Binding a Nanobody to Campylobacter Acyl Carrier Protein

A surface that mixes exposed hydrocarbon with charge poses a chemical problem. Covering its nonpolar side chains releases water and is favorable, but covering a neighboring carboxylate is costly unless the binder supplies a polar partner. Acyl carrier protein from Campylobacter presents such a site: a helical stretch of leucine, methionine, valine and alanine, bordered by acidic residues and a loop arginine. The binder is a nanobody of 119 residues. All structures and binding outcomes described here come from computational prediction, and none is measured.

Target sequence: MNTQELKELFKAIEREDIKESDTELLSSGKIDSLDIMALVAAIEKHFHQALKAEFIKAENFESFKSIQAMIKEAFGK

Starting nanobody: QVQLVESGGGLVQAGGSLRLSCAASGYTLSDFTSGWYRQAPGKERELVAGILYDGSYIYYADSVKGRFTISRDNAKNTVYLQMNSLKPEDTAVYYCAAKRRGLRPRTYWGQGTQVTVSS

Computed backbone of the complex, before any changes:
């Protein structure tokens, strides 16, 4: 998943304020567990596939890079 | 003015059941993603179960999967957590949370309700 696609997912969950350059998203409190839940739902809708629970970890949601790496590992995309 | 009020906590024997309720006022729950968090003494607060604003996605922490069920009744503006097969490790203060959709999302919290599971 490329950066533009991930930006569209954040827009879909009404978090357009989240930027590619942001880091420590969860650690800093810029997003929370409810945001992660919404993002996971948007990811699953995008790929028409379930995201396995083993990928839903704090370290996987700290930046665009970590989210993209998780998606590549989970879906090969 | 958004308010969340939890109820249904208490003392229960291991293996028992409790049902938590979170009644919302000042808003319509269908505009909010809702969840139940818990915080045990000396531990970080964790999301236990969540339900997306349109109900299309439900989350459970691995530690409660198969034992807890989150649900929502939009007519009563209430979110529920049915807790079955309770264990002493489930002992915590349980908090209802709701996050409004929008560019400036805000999370609202209840005051918490104590759940104590005795062995």
């Amino acid at each position: 998943m490329n950066t533009q696609e991930l930006k569209e997912l954040f827009k879909a969950i009404e978090r357009e304020d989240i930027k590619e350059s942001d880091t420590e998203l969860l650690s800093s409190g810029k997003i929370d567990s409810l945001d992660i839940m919404a993002l996971v739902a948007a990811i699953e809708k995008h790929f028409h596939q379930a995201l396995k629970a083993e990928f839903i970890k704090a370290e996987n949601f700290e930046s665009f890079k970590s989210i993209q790496a998780m998606i590549k590992e989970a879906f090969g995309k | 003015q958004v308010q969340l009020v939890e109820s249904g906590g208490g003392l229960v024997q291991a293996g028992g059941s409790l049902r938590l309720s979170c009644a919302a006022s000042g808003y319509t729950l269908s505009d909010f993603t809702s969840g139940w968090y818990r915080q045990a003494p000396g531990k970080e607060r964790e999301l236990v179960a969540g339900i997306l604003y349109d109900g299309s996605y439900i989350y459970y922490a691995d530690s409660v999967k198969g034992r807890f069920t989150i649900s929502r009744d939009n007519a009563k503006n209430t979110v529920y957590l049915q807790m079955n097969s309770l264990k002493p490790e489930d002992t915590a203060v349980y908090y209802c949370a709701a996050k409004r959709r929008g560019l400036r999302p805000r999370t609202y919290w209840g005051q918490g309700t104590q759940v104590t599971v005795s062995s």

Residues are numbered sequentially along each chain, without an antibody numbering scheme. Each mutant is made from the running best and compared with it, beginning with the starting nanobody.

Mutant 1. The substitution Y57F removes the hydroxyl from a CDR2 tyrosine that lies against target Met37, Val40 and Ala41. This variant is predicted to bind about as well as the running best, which stays in place. Phe57 covers the same residues, suggesting that the ring makes the useful contact and the hydroxyl adds little.

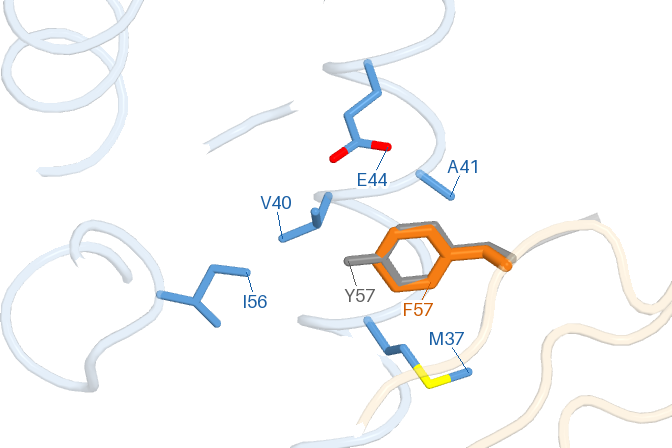
Y57F beside target Met37, Val40 and Ala41, with the old side chain gray, the new one orange and the target's residues blue. Dashes in these pictures mark polar contacts in a single prediction; the text counts only contacts that most of the models share.

Mutant 2. Y57W puts a larger, fused ring in place of the same tyrosine over target Met37, Val40 and Ala41. The predicted verdict is that binding worsens, and the substitution is dropped. The model cannot place this mutant reliably on the target. The indole may be too bulky or wrongly shaped for a spot that accepts a six-membered ring.

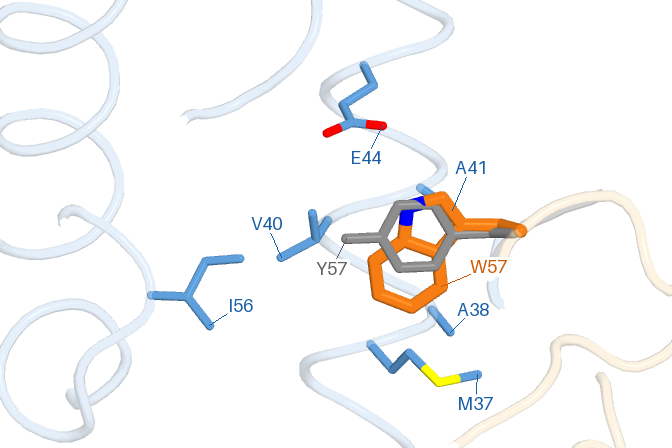
Y57W laid onto the earlier design's pose, near target Met37, Val40 and Ala41.

Mutant 3. The binder is changed by Y59A, which cuts back another CDR2 tyrosine, this one touching target Met37. What follows is no net effect on predicted binding, and the running best is unchanged. Ala59 still reaches Met37, although framework Leu47 of the binder loses touch with target Leu34. The ring at position 59 appears dispensable.

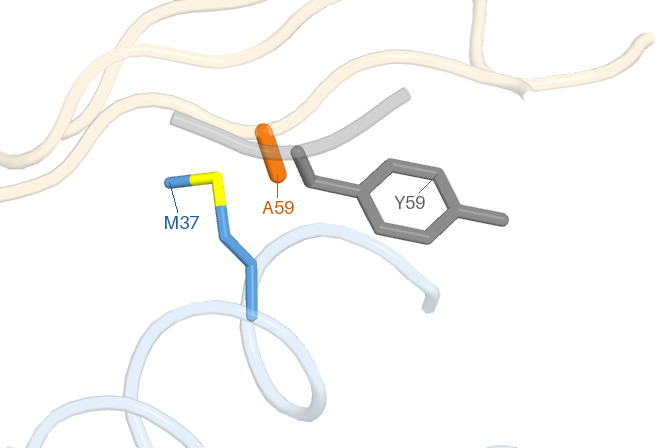
Y59A next to target Met37.

Mutant 4. Y59F keeps the ring that meets target Met37 and removes only its hydroxyl. Introducing it is expected to leave binding intact, so Tyr59 stays. Phe59 makes the same contact. As with alanine, the result suggests that this position asks little of its side chain.

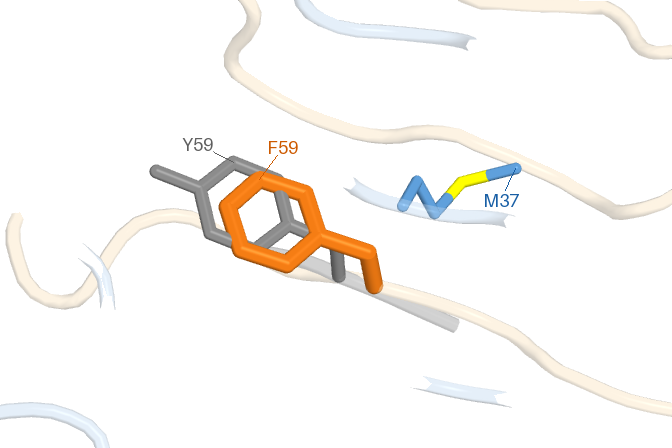
Y59F next to target Met37.

Mutant 5. I51T and Y57R together make CDR2 more polar. Binder Ile51 only grazes target Met37, while Tyr57 covers Met37, Val40 and Ala41. The pair underperforms the running best in the prediction and is discarded. No dependable binding geometry emerges. A charged, flexible arginine is plausibly a poor cover for this nonpolar patch, but its effect cannot be separated from that of Thr51.

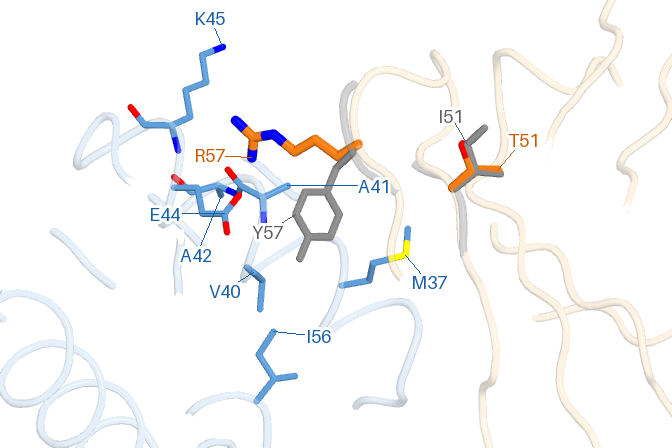
Y57R and I51T laid onto the earlier design's pose, near target Met37, Val40, Ala41 and Glu44.

Mutant 6. R101M replaces a CDR3 arginine, which lies along target Glu14 and forms a salt bridge with it, by an uncharged methionine. According to the prediction, this makes the binder better at holding the target, and the mutant becomes the running best. The binder shifts, and Met101 settles against target Ile13 and Ala38. Binder Thr33 gains target Met37, Leu52 moves from target Ala38 to Val40, and Tyr57 leaves target Ala41. Framework Tyr37 exchanges its contact with target Ser33 for a hydrogen bond to Asp32. An exposed salt bridge often yields little because both charges are already well hydrated, so nonpolar contact may be worth more here.

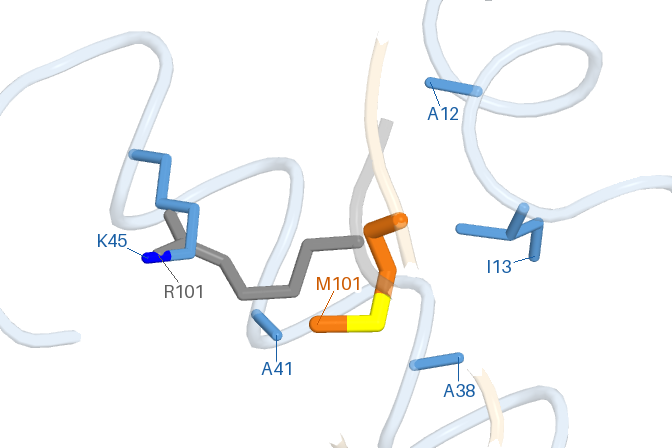
R101M near target Ala12, Ile13 and Ala38, with the old binder laid onto the new pose.

Mutant 7. L29I moves the branch point of a CDR1 side chain that has no persistent contact with the target. This variant is predicted to be a weaker binder than the running best and is not kept. Ile29 also stays clear of the target, yet the pose moves. Binder Leu52, Tyr57 and Tyr59 regain target Ala38, Ala41 and Met37, respectively, while the Thr33 contact with target Met37, the Leu52 contact with Val40 and the Tyr37 hydrogen bond disappear. The effect is presumably indirect, perhaps through the shape of CDR1.

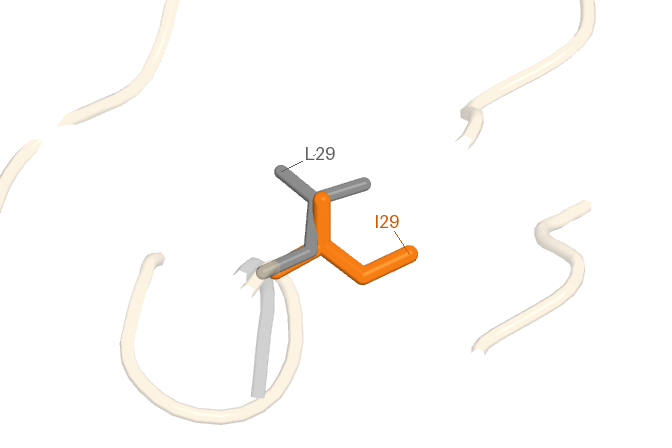
L29I with the old binder laid onto the new pose and no target residue close enough to be drawn.

Mutant 8. P105A removes a CDR3 proline that rests against target Ala12, Ile13 and Glu14. The computed verdict is worsened binding, so proline stays. Ala105 makes no lasting contact, and the binder shifts, again losing the hydrogen bond from its Tyr37 to target Asp32. Proline offers a nonpolar ring and restrains the backbone, and either property could help hold CDR3 against the target.

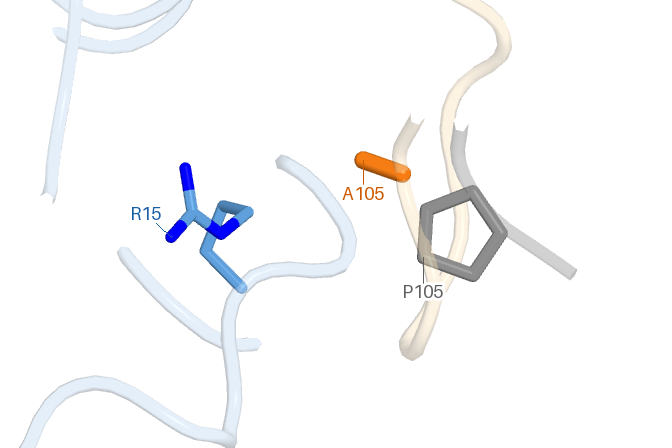
P105A near target Arg15, with the old binder laid onto the new pose.

Mutant 9. The binder is changed by T33S, which deletes a methyl group from a CDR1 residue touching target Leu34 and Met37. Predicted binding is impaired, and the substitution is rejected. The model finds no convincing placement for the mutant. Serine may be too small to fill this space, or may support the loop less well.

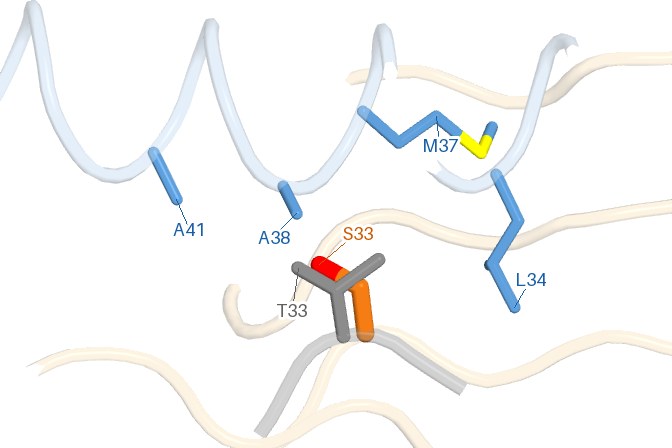
T33S near target Leu34, Met37 and Ala38.

Mutant 10. L52N and G102L alter CDR2 and CDR3 together. Binder Leu52 lies on target Met37 and Val40, and Gly102 forms a backbone-to-backbone hydrogen bond with target Ala12. Introducing the pair is predicted to lower binding sharply, and neither is kept. The complex has no well-defined pose. Asparagine brings an amide to a nonpolar surface, while leucine adds bulk where the backbones approach closely; either or both could be responsible.

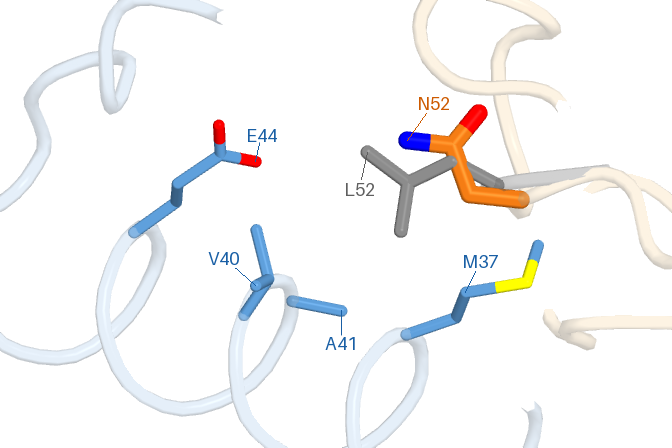
L52N near target Met37, Val40 and Ala41.

Mutant 11. T33N places an amide at the CDR1 position touching target Leu34 and Met37, and I58T changes a CDR2 residue with no regular target contact. In the prediction this pair outperforms the running best and takes its place, joining R101M. Asn33 only brushes target Leu34, Met37 and Ala38, and Thr58 remains out of contact. The pose shifts, restoring binder Tyr37 to target Ser33, Leu52 to Ala38 and Tyr57 to Ala41, at the expense of contacts that include the Tyr37 hydrogen bond. Similar movements accompany the predicted losses in mutants 7 and 8, so they do not explain the gain, and neither substitution can be credited alone.

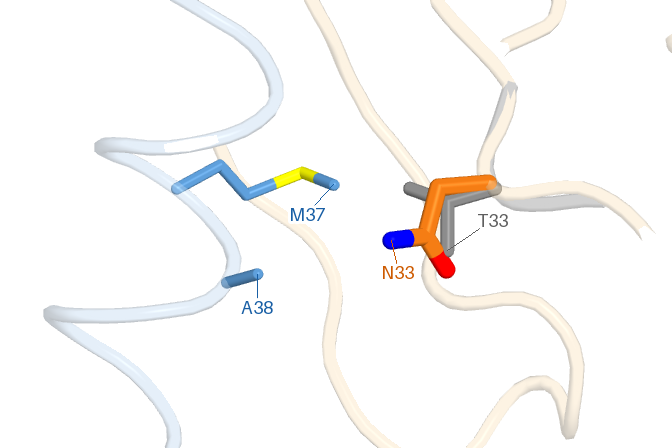
T33N near target Met37 and Ala38, with the old binder laid onto the new pose.

Mutant 12. Y57D and T107I are made together. Binder Tyr57 now touches target Met37, Ala41 and Glu44, and Thr107 in CDR3 forms a hydrogen bond with target Asp32. According to the prediction, the binder becomes far worse at holding the target, and both are dropped. No trustworthy pose is obtained. Aspartate would bring negative charge toward Glu44, and the isoleucine side chain cannot donate a hydrogen bond to Asp32, but this mutant cannot apportion the loss.

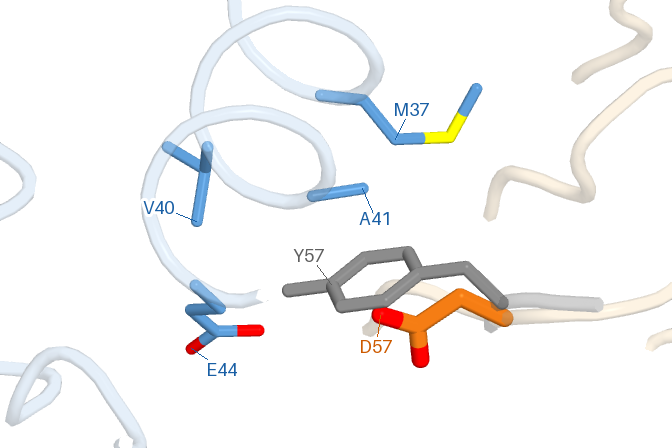
Y57D near target Met37, Ala41 and Glu44.

Mutant 13. L29I is made again, now alongside Asn33 and Thr58, with binder Leu29 still lacking a stable target contact. This variant is predicted to be a stronger binder and becomes the running best. Ile29 makes no stable contact either, so the interface offers no direct explanation. The contrast with mutant 7 suggests that the effect depends on the surrounding sequence, possibly on nearby residue 33 in CDR1.

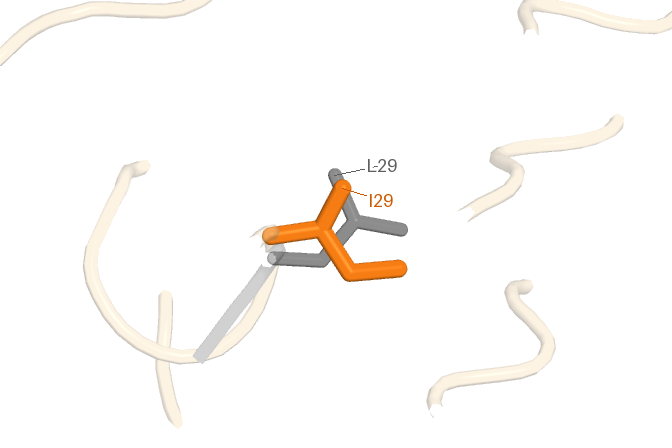
L29I, with no target residue close enough to be drawn.

Mutant 14. L52I reshapes the binder side chain lying on target Met37 and Ala38, while G102S adds a side chain to the glycine whose backbone now hydrogen bonds to target Glu14. The modelled verdict is worsened binding, and the pair is set aside. Ile52 keeps Met37 but trades Ala38 for Ala41. Ser102 has only slight contact with Glu14, although binder Met101 picks up target Ile13. The missing backbone hydrogen bond is a plausible cost, but the altered fit at position 52 may also matter.

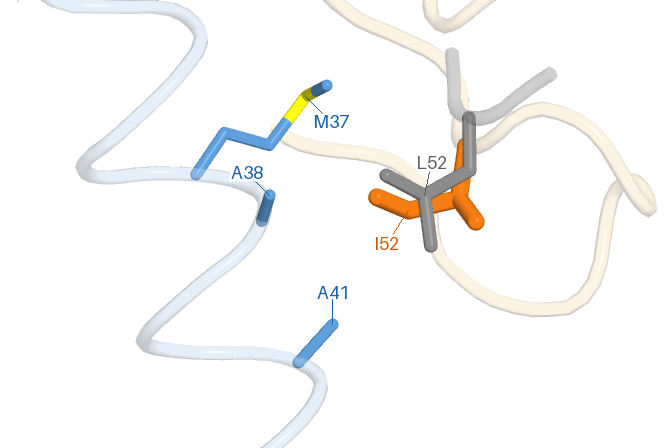
L52I near target Met37, Ala38 and Ala41.

Mutant 15. The binder is changed by R106Y, at a CDR3 position that does not consistently touch the target. There is no net effect on predicted binding, and Arg106 stays. Tyr106 also fails to engage the target, which probably explains why exchanging a charge for a ring matters so little.

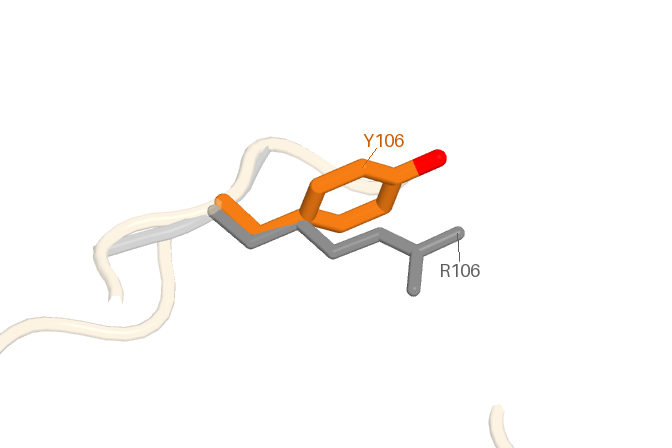
R106Y, with no target residue close enough to be drawn.

Mutant 16. S34T adds a methyl group in CDR1, and I51L rearranges a side chain in CDR2. Binder Ser34 lightly touches target Leu34 and Met37, and Ile51 skims Met37. Introducing the pair is expected to lower binding, so neither is adopted. The new residues make the same faint contacts, which leaves the loss unexplained. Packing within the nanobody may be disturbed.

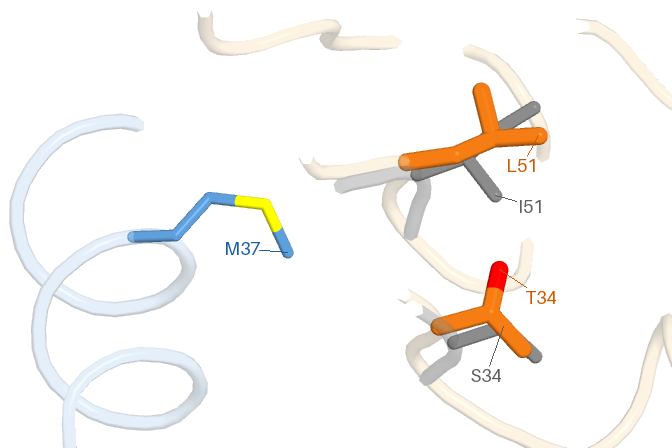
S34T and I51L near target Met37.

Mutant 17. Y57M replaces the binder ring covering target Met37 and Ala41 with a flexible nonpolar chain. In the prediction it underperforms the running best by a wide margin and is rejected. Met57 reaches Ala41 but loses Met37. Nonpolar character alone is apparently insufficient; taken with the phenylalanine and tryptophan results, this points to a need for a flat ring of the right size.

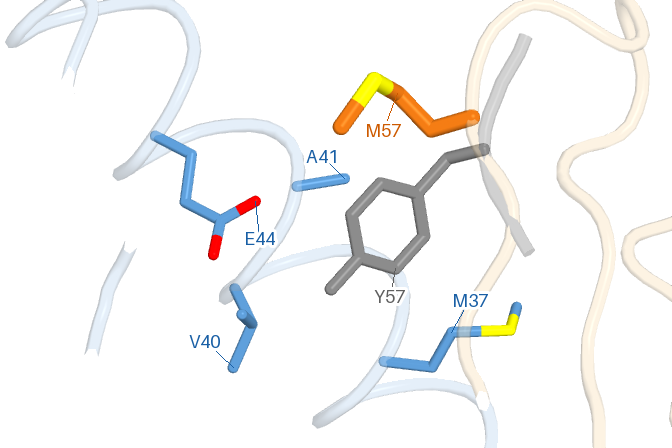
Y57M near target Met37, Val40 and Ala41.

Mutant 18. Y57D, now on its own, replaces the same tyrosine over target Met37 and Ala41. According to the prediction, it makes the binder much worse at holding the target, and Tyr57 is retained. Asp57 loses the nonpolar contacts and sits near the like charge of target Glu44. Lost packing and repulsion probably both contribute. This substitution could account for mutant 12, leaving the cost of T107I unknown.

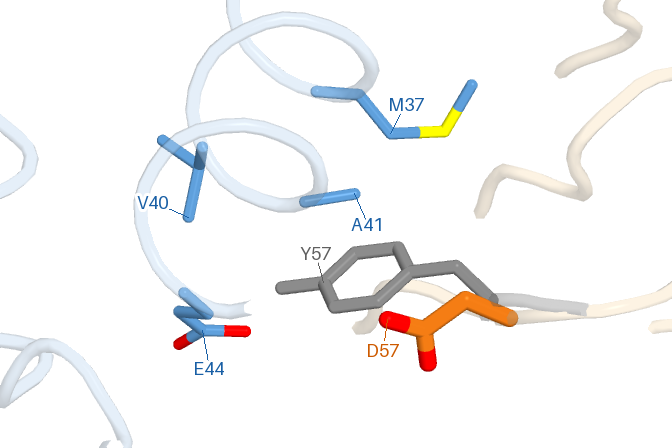
Y57D near target Met37, Ala41 and Glu44.

Mutant 19. K99A shortens a CDR3 lysine that forms salt bridges with target Asp32 and Asp35 and lies along Leu34, though it is also near the positive charge of target Arg15. This variant is predicted to be a far weaker binder than the running best and is not kept. Ala99 retains only the contact with Leu34. Pairing with the aspartates appears to outweigh any repulsion from Arg15. Unlike the former Arg101, this lysine serves a cluster of carboxylates right beside the nonpolar patch, where leaving them unpaired may be especially costly.

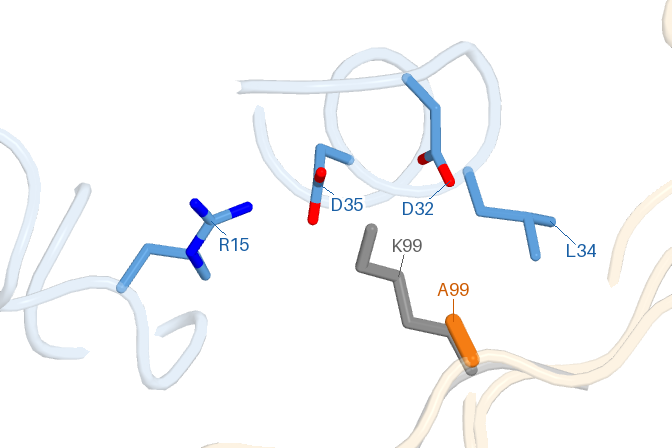
K99A near target Arg15, Asp32, Leu34 and Asp35.

The best design overall is mutant 13, which carries L29I, T33N, I58T and R101M. It is predicted to bind far better than the starting nanobody, although confidence in its modelled interface is only moderate.

Final sequence: QVQLVESGGGLVQAGGSLRLSCAASGYTISDFNSGWYRQAPGKERELVAGILYDGSYTYYADSVKGRFTISRDNAKNTVYLQMNSLKPEDTAVYYCAAKRMGLRPRTYWGQGTQVTVSS

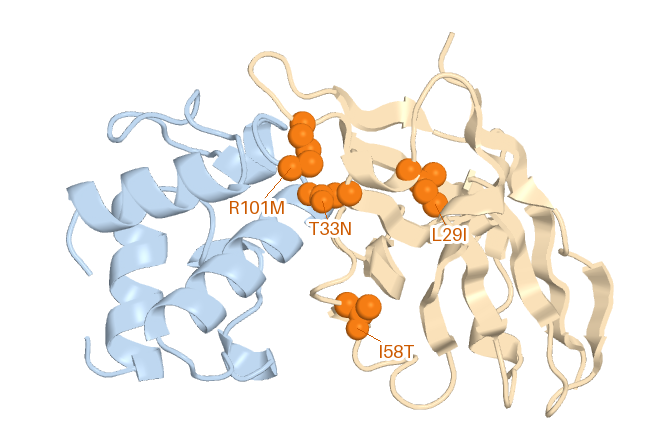
The whole final complex, with the target pale blue, the binder pale orange and the side chains that differ from the start shown as orange spheres.

The predictions favor a binder that covers the target's helical nonpolar patch with well-fitted side chains. Binder position 57 wants a six-membered aromatic ring, tyrosine or phenylalanine, over target Met37 and Ala41. Leu52 covers target Met37 and Ala38 beside it, and framework Tyr37 and Leu47 meet target Ser33 and Leu34, though none of these is tested alone. Positions 59 and 106 tolerate the changes tried.

At the charged border, the predictions favor lysine at binder position 99 to pair with target Asp32 and Asp35, with Thr107 also hydrogen bonding to Asp32 in the model. Toward the target's Glu14 and Arg15, they favor methionine over arginine at 101 and proline over alanine at 105. Glycine at 102 preserves a backbone hydrogen bond, although its replacements are tested only in pairs. The changes to avoid are charge, a flexible chain or an oversized ring at 57, removal of Lys99, and serine at 33. Ile29 is favored only in the company of Asn33 and Thr58, so even residues with little or no target contact must be judged in the sequence that will carry them.